The site on the PPPDE domain of the Schizosaccharomyces pombe DeSI-like protein sdu1 posed a problem of mixed chemistry. Its loops, strands and neighbouring helix set nonpolar side chains among charged and polar groups, so a binder had to cover the former without leaving the latter short of water or bonding partners. Structures and outcomes alike were computed, and every change in binding described here is a prediction rather than a measurement.

Target sequence: MKVYINVYDLMPDSPVNKLAWTLGLGIYHTGLVLEGKEYAFGAHEIPGSTGVFATMPRPPLEGCRWRCSIALPNCTLPKPDVDRILIRLSQEFTGLSYSLLERNCNHFTNAAAIELTGSPIPSFLNRISRIGLAFPTITNALL

Starting minibinder, 78 residues: SLTKSERIRKAAIALVRQLMINPNPEDEEFYEAAERIKKGEFTDKETVEIVLDLIKKHPDRFQDPEETMEGLKKLFNE

In silico complex, binder last:
Amino acid sequence: MKVYINVYDLMPDSPVNKLAWTLGLGIYHTGLVLEGKEYAFGAHEIPGSTGVFATMPRPPLEGCRWRCSIALPNCTLPKPDVDRILIRLSQEFTGLSYSLLERNCNHFTNAAAIELTGSPIPSFLNRISRIGLAFPTITNALL
Amino acid sequence: SLTKSERIRKAAIALVRQLMINPNPEDEEFYEAAERIKKGEFTDKETVEIVLDLIKKHPDRFQDPEETMEGLKKLFNE
Repeated sequence: MKVYINVYDLMPDSPVNKLAWTLGLGIYHTGLVLEGKEYAFGAHEIPGSTGVFATMPRPPLEGCRWRCSIALPNCTLPKPDVDRILIRLSQEFTGLSYSLLERNCNHFTNAAAIELTGSPIPSFLNRISRIGLAFPTITNALL
Repeated sequence: SLTKSERIRKAAIALVRQLMINPNPEDEEFYEAAERIKKGEFTDKETVEIVLDLIKKHPDRFQDPEETMEGLKKLFNE
């Protein structure tokens, strides 16, 4: 099964954003595509429910712009094993557990990429959150 | 910041789209429902009723369907 991720830019389109993209310093959202469905993770406020969802690939996301697709290694797992992985991850990634720095959409996509393909997503996709965790005083003031 | 109506719509879409993780033949209506809710075709009350009915039809697809339904009702009644 072919696996790829769709990368979306959350920053306004600008010359600064183009430079940030080149340097891997933007704020990104990702979705993992497998068998014609895009799986992603987002926040919501309803308790007892996953934040993981599926759509057709490249859904019209308000406030974001598709930047590129990145191929991952093929998934060789049987369909039932893929389904079990996605269900388990959906139970782990609840809508209330969403955290911009510690458990965002890219953390889900990365976990799914590793379990389905053996490969992580490109590390630059979460670089801003890792910088934010290293400097919590400044980050907390900005958030 | 989001208005209450925007919060209801966002939550409803998230709850409906989780069913598409492992769809079955009858799930096509859920995909359509999410798109219609996103387009604003329903009032807040209609949106909540649609989602509550879906949870009642598919309780095994939710980690905690009763908590989920109560959470959605609470948001509507704020």

Each variant was made from the incumbent, the best design so far, and compared with it.

## Variant 1: E67I

In binder helix 4, E67 rested against target loop residues P47 and G48. The swap to isoleucine was predicted to be tolerated, and the incumbent stayed. I67 kept only the P47 contact, and the outcome suggested that negative charge was dispensable here.

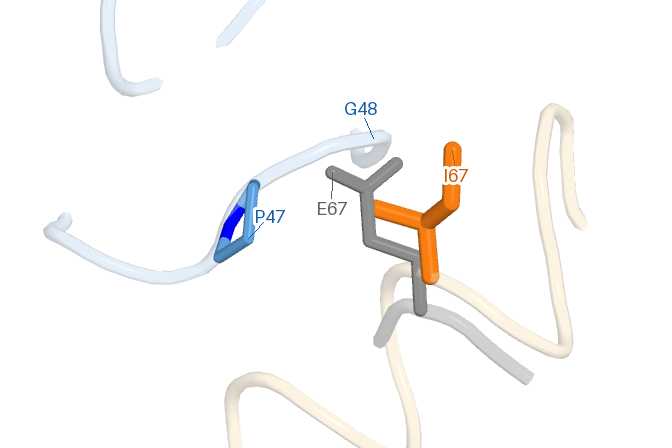
E67I beside target P47 and G48, with the old side chain gray, the new one orange and target residues blue. Dashes in these pictures mark polar contacts in a single prediction; some don't hold up in repeat predictions, and the text doesn't count them.

## Variant 2: L72K

Binder L72, also in helix 4, only grazed target I46. With lysine there, computed binding went down sharply, and the swap was dropped. No reliable pose emerged, so contacts could not explain the loss. A charge may have disturbed nonpolar packing within the binder or against I46.

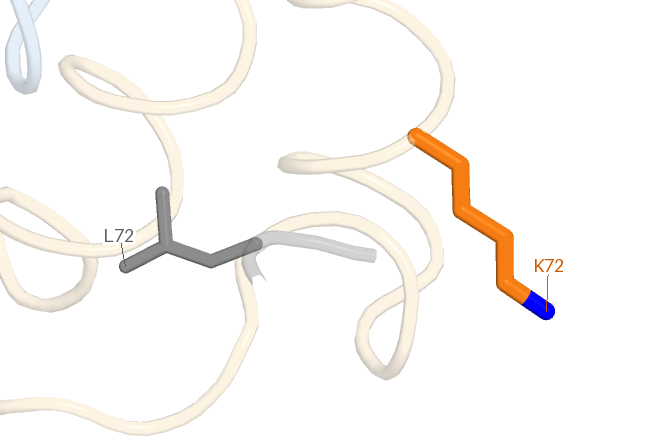
L72K, with the old binder laid onto the new pose and no target residue close enough to draw.

## Variant 3: K38R

K38, in binder helix 2, donated a hydrogen bond to the backbone of target P60. The arginine variant was predicted to bind more tightly and became the incumbent. R38 packed against P60, perhaps because its flat guanidinium group suited the proline ring. Binder I21 also gained a backbone hydrogen bond to target Y39.

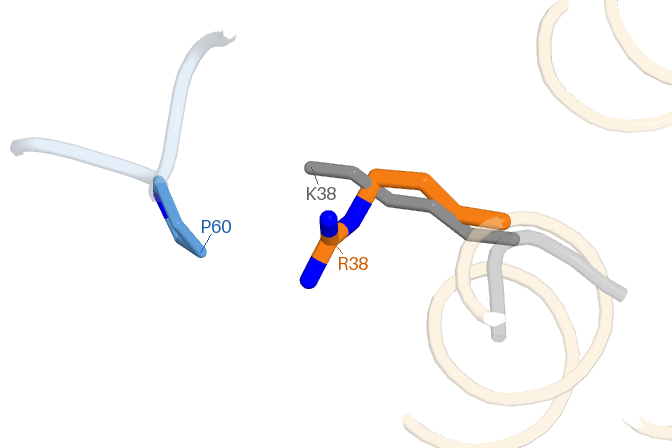
K38R beside target P60.

## Variant 4: R17W/M20K/N22D

In binder helix 1, R17 touched target F53 and shared a backbone hydrogen bond with A54, while M20 contacted target K37, A54 and T55. Binder loop residue N22 lay against target I87. The triple swap gave a far poorer predicted binder and was discarded.

W17 touched target F53 and T55 but lacked the A54 bond, K20 lost target T55, and D22 kept target I87. The salt bridge from binder D27 to target K37 also disappeared. Poorer pairing along the target strand was a plausible cause, though no single swap could be blamed.

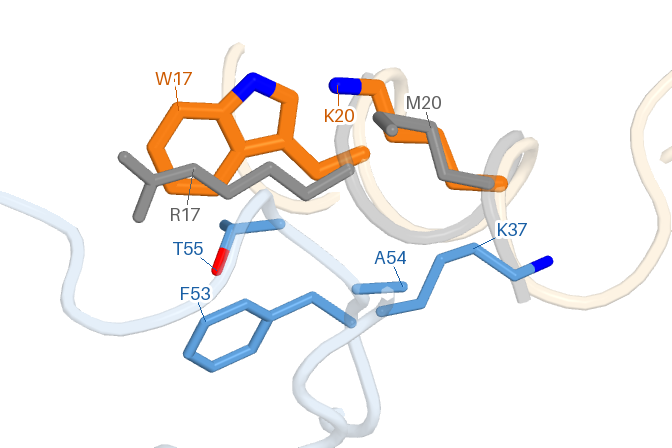
R17W and M20K with target K37, F53, A54 and T55.

## Variant 5: R17L

Binder R17, with its contacts to target F53 and A54, was next changed alone. Leucine left computed binding about level and was not adopted. L17 preserved both contacts and added target T55. Because the A54 bond joined two backbones, it apparently had no need of arginine.

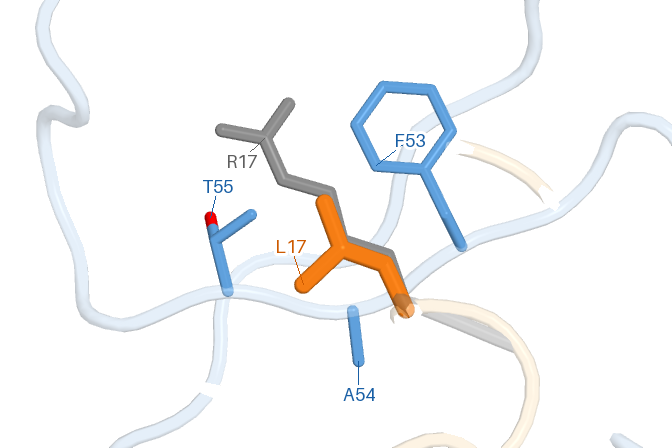
R17L with target F53, A54 and T55.

## Variant 6: Y31L

The ring of Y31, in binder helix 2, leaned on target M56. Its replacement by leucine was expected to reduce affinity, so tyrosine stayed. L31 made no consistent target contact, and the hydrogen bonds to target A54 and Y39 were lost. The shorter side chain probably could not reach the methionine as an aromatic ring could.

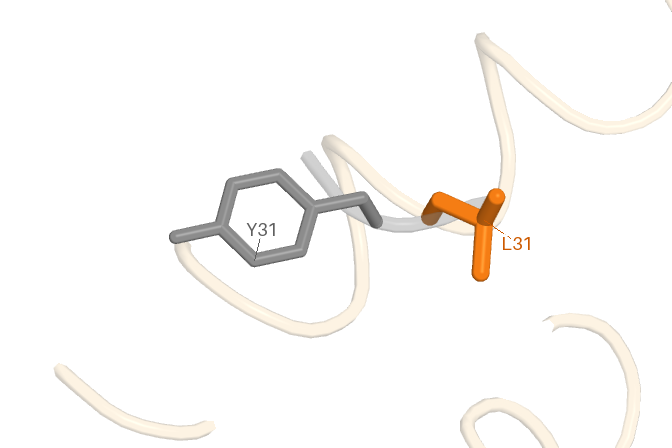
Y31L, with the old binder overlaid on the new pose and no target residue near enough to show.

## Variant 7: L75K

L75, in binder helix 4, packed against target E45. The lysine variant was predicted to bind far more weakly and was set aside. K75 still touched E45 but formed no salt bridge despite the opposite charge, and binder E67 lost target P47. Leucine may have better suited the glutamate's carbon chain or better supported the binder's helices.

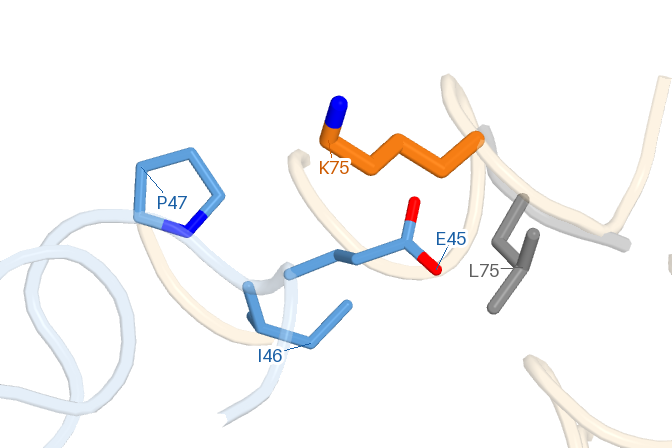
L75K with target E45, I46 and P47.

## Variant 8: L15V

Binder L15, in helix 1, made only glancing contact with target I46 and S49. Valine was predicted to be damaging and was not kept. V15 brushed the same residues, but the pose shifted, and packing was lost between binder R7 and target E45 and between binder M20 and target A54. Valine is smaller and less favourable in helices, and may have altered how helix 1 sat.

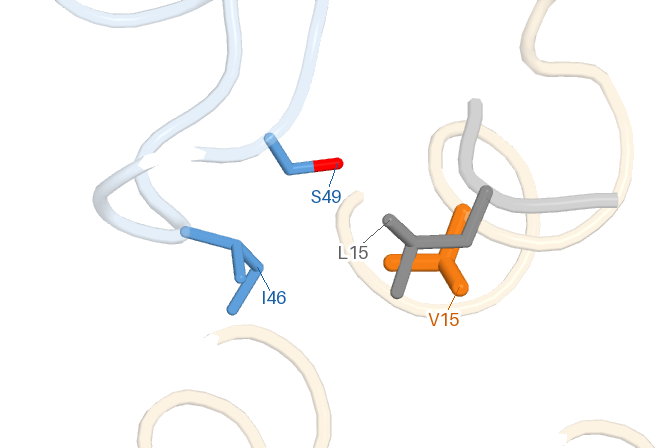
L15V near target I46 and S49.

## Variant 9: Q18S

Q18, in binder helix 1, lay against target T50. Computed binding went up with serine, and this variant became the incumbent. S18 only skimmed target T50, V52 and F53, so no added interaction accounted for the gain. A small side chain may have relieved crowding or avoided the cost of partly burying an amide.

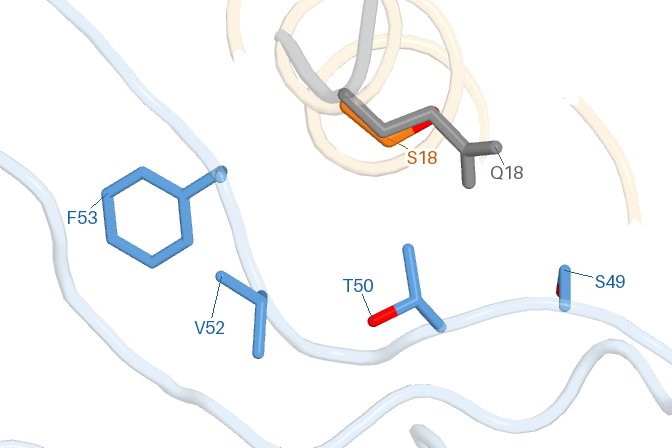
Q18S with target S49, T50, V52 and F53.

## Variant 10: E67K

This swap reversed the charge of binder E67, which then touched target P47. Predicted affinity hardly moved, and the incumbent stood. K67 reached target P47 and G48, while binder N22 gained a hydrogen bond to target D83. Taken with the isoleucine result, this implied that charge mattered little at position 67.

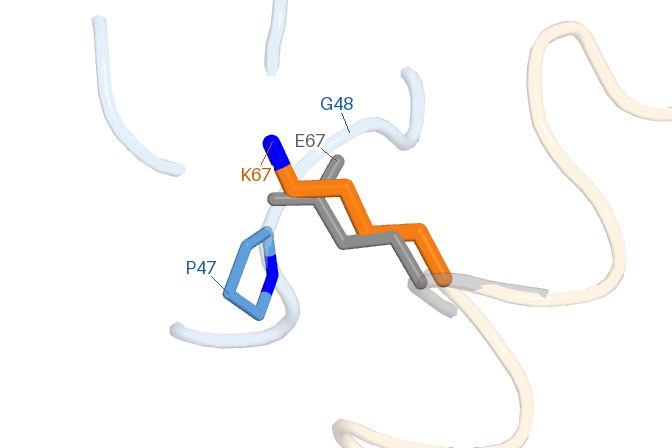
E67K beside target P47 and G48.

## Variant 11: E35M

E35, in binder helix 2, scarcely reached target P60. Methionine was predicted to be neutral and was not taken up. M35 packed against the proline, and binder R38 gained a hydrogen bond to its backbone, but these additions were apparently worth little.

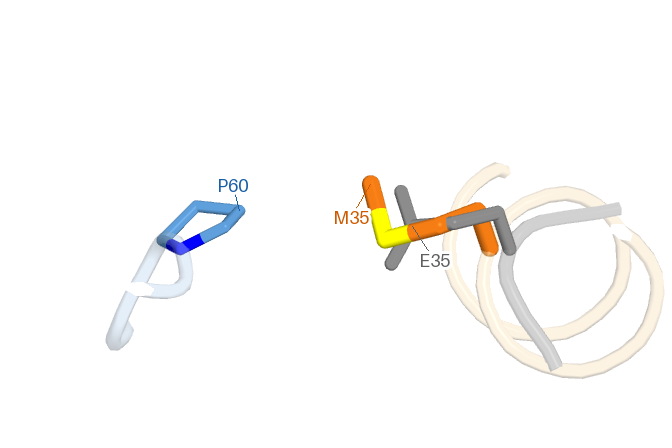
E35M beside target P60.

## Variant 12: R17L/E35M/E67K

Three previously tested swaps were combined. Binder R17 had contacted target F53, A54 and T55, E35 had grazed target P60, and E67 had touched target P47. The combination was a slightly better predicted binder, and all three swaps were carried forward.

L17 kept the strand contacts, K67 added target G48, and M35 had no lasting contact. Binder Y31 gained target T55, and binder R38 bonded to the backbone of target P60. Each swap had been about neutral alone, so small effects may have added up.

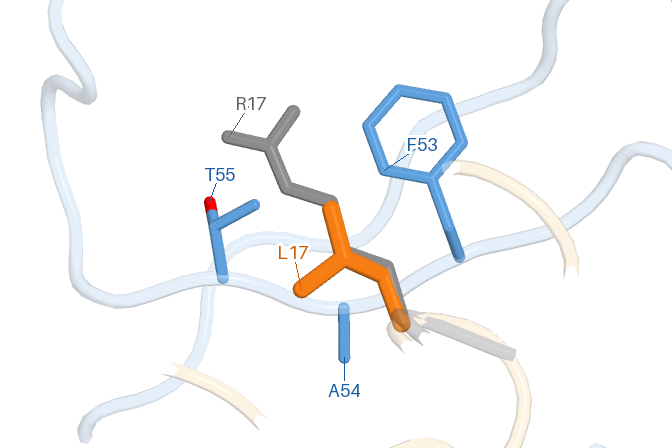
R17L, one of the combined swaps, with target F53, A54 and T55.

## Variant 13: L17Q/N22L/Y31F

Binder L17 lay along target F53, A54 and T55, N22 touched target I87, and Y31 covered target T55 and M56. With all three swapped, the design was predicted to bind about as tightly as the incumbent, which remained.

Q17 kept target F53 and the A54 bond, L22 added target D83, and F31 kept target M56, while positions 17 and 31 both lost target T55. The ring at 31 seemed more important than its hydroxyl, although the swaps could have offset one another.

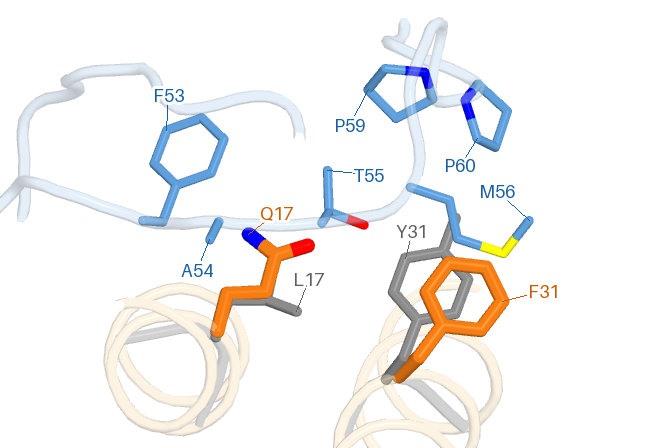
L17Q and Y31F with target F53, A54, T55, M56, P59 and P60.

## Variant 14: P23W

P23, in a binder loop, lightly touched target K37 and D83. Tryptophan was expected to leave affinity essentially unchanged and was not retained. W23 merely brushed K37, suggesting that its large ring found no pocket. New contacts elsewhere, including with target L142 and L143, brought no net predicted benefit.

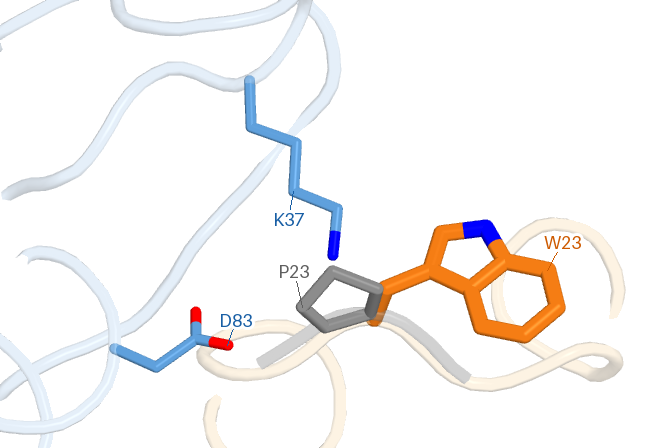
P23W near target K37 and D83.

## The resulting design and what the predictions favored

Variant 12 was the best overall. It carried R17L/Q18S/E35M/K38R/E67K, had a confidently modelled interface, and was predicted to bind far more tightly than the start.

Final sequence: SLTKSERIRKAAIALVLSLMINPNPEDEEFYEAAMRIRKGEFTDKETVEIVLDLIKKHPDRFQDPEKTMEGLKKLFNE

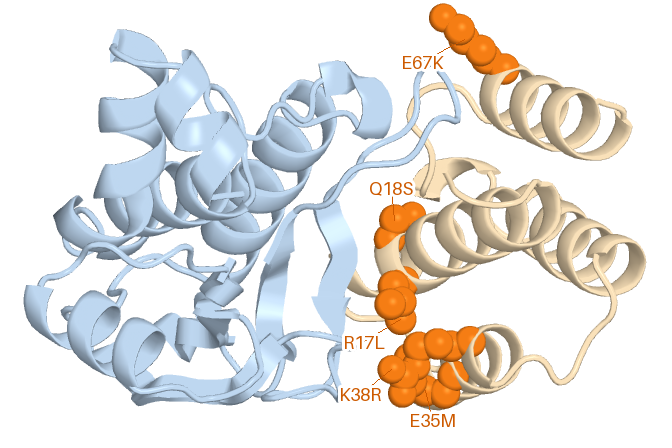
The final complex, with the target pale blue, the binder pale orange and side chains that differ from the start as orange spheres.

In the model, binder helix 1 carried much of the interface. Its R7 formed a salt bridge with target E45, its A11 and A14 met target I46 and H44, and its residues 17, 20 and 21 made backbone hydrogen bonds to target A54, K37 and Y39. From helix 2, binder D27 paired with target K37.

The predictions favored a binder with a small serine at 18, arginine at 38 against target P60, an aromatic ring at 31 against target M56, and leucines at 15, 72 and 75, even where direct contact was light. Binder positions 17, 23, 35 and 67 were more permissive, with a slight preference for L17, M35 and K67 together. The predictions argued against lysine at 72 or 75, valine at 15, leucine at 31, and the R17W/M20K/N22D combination.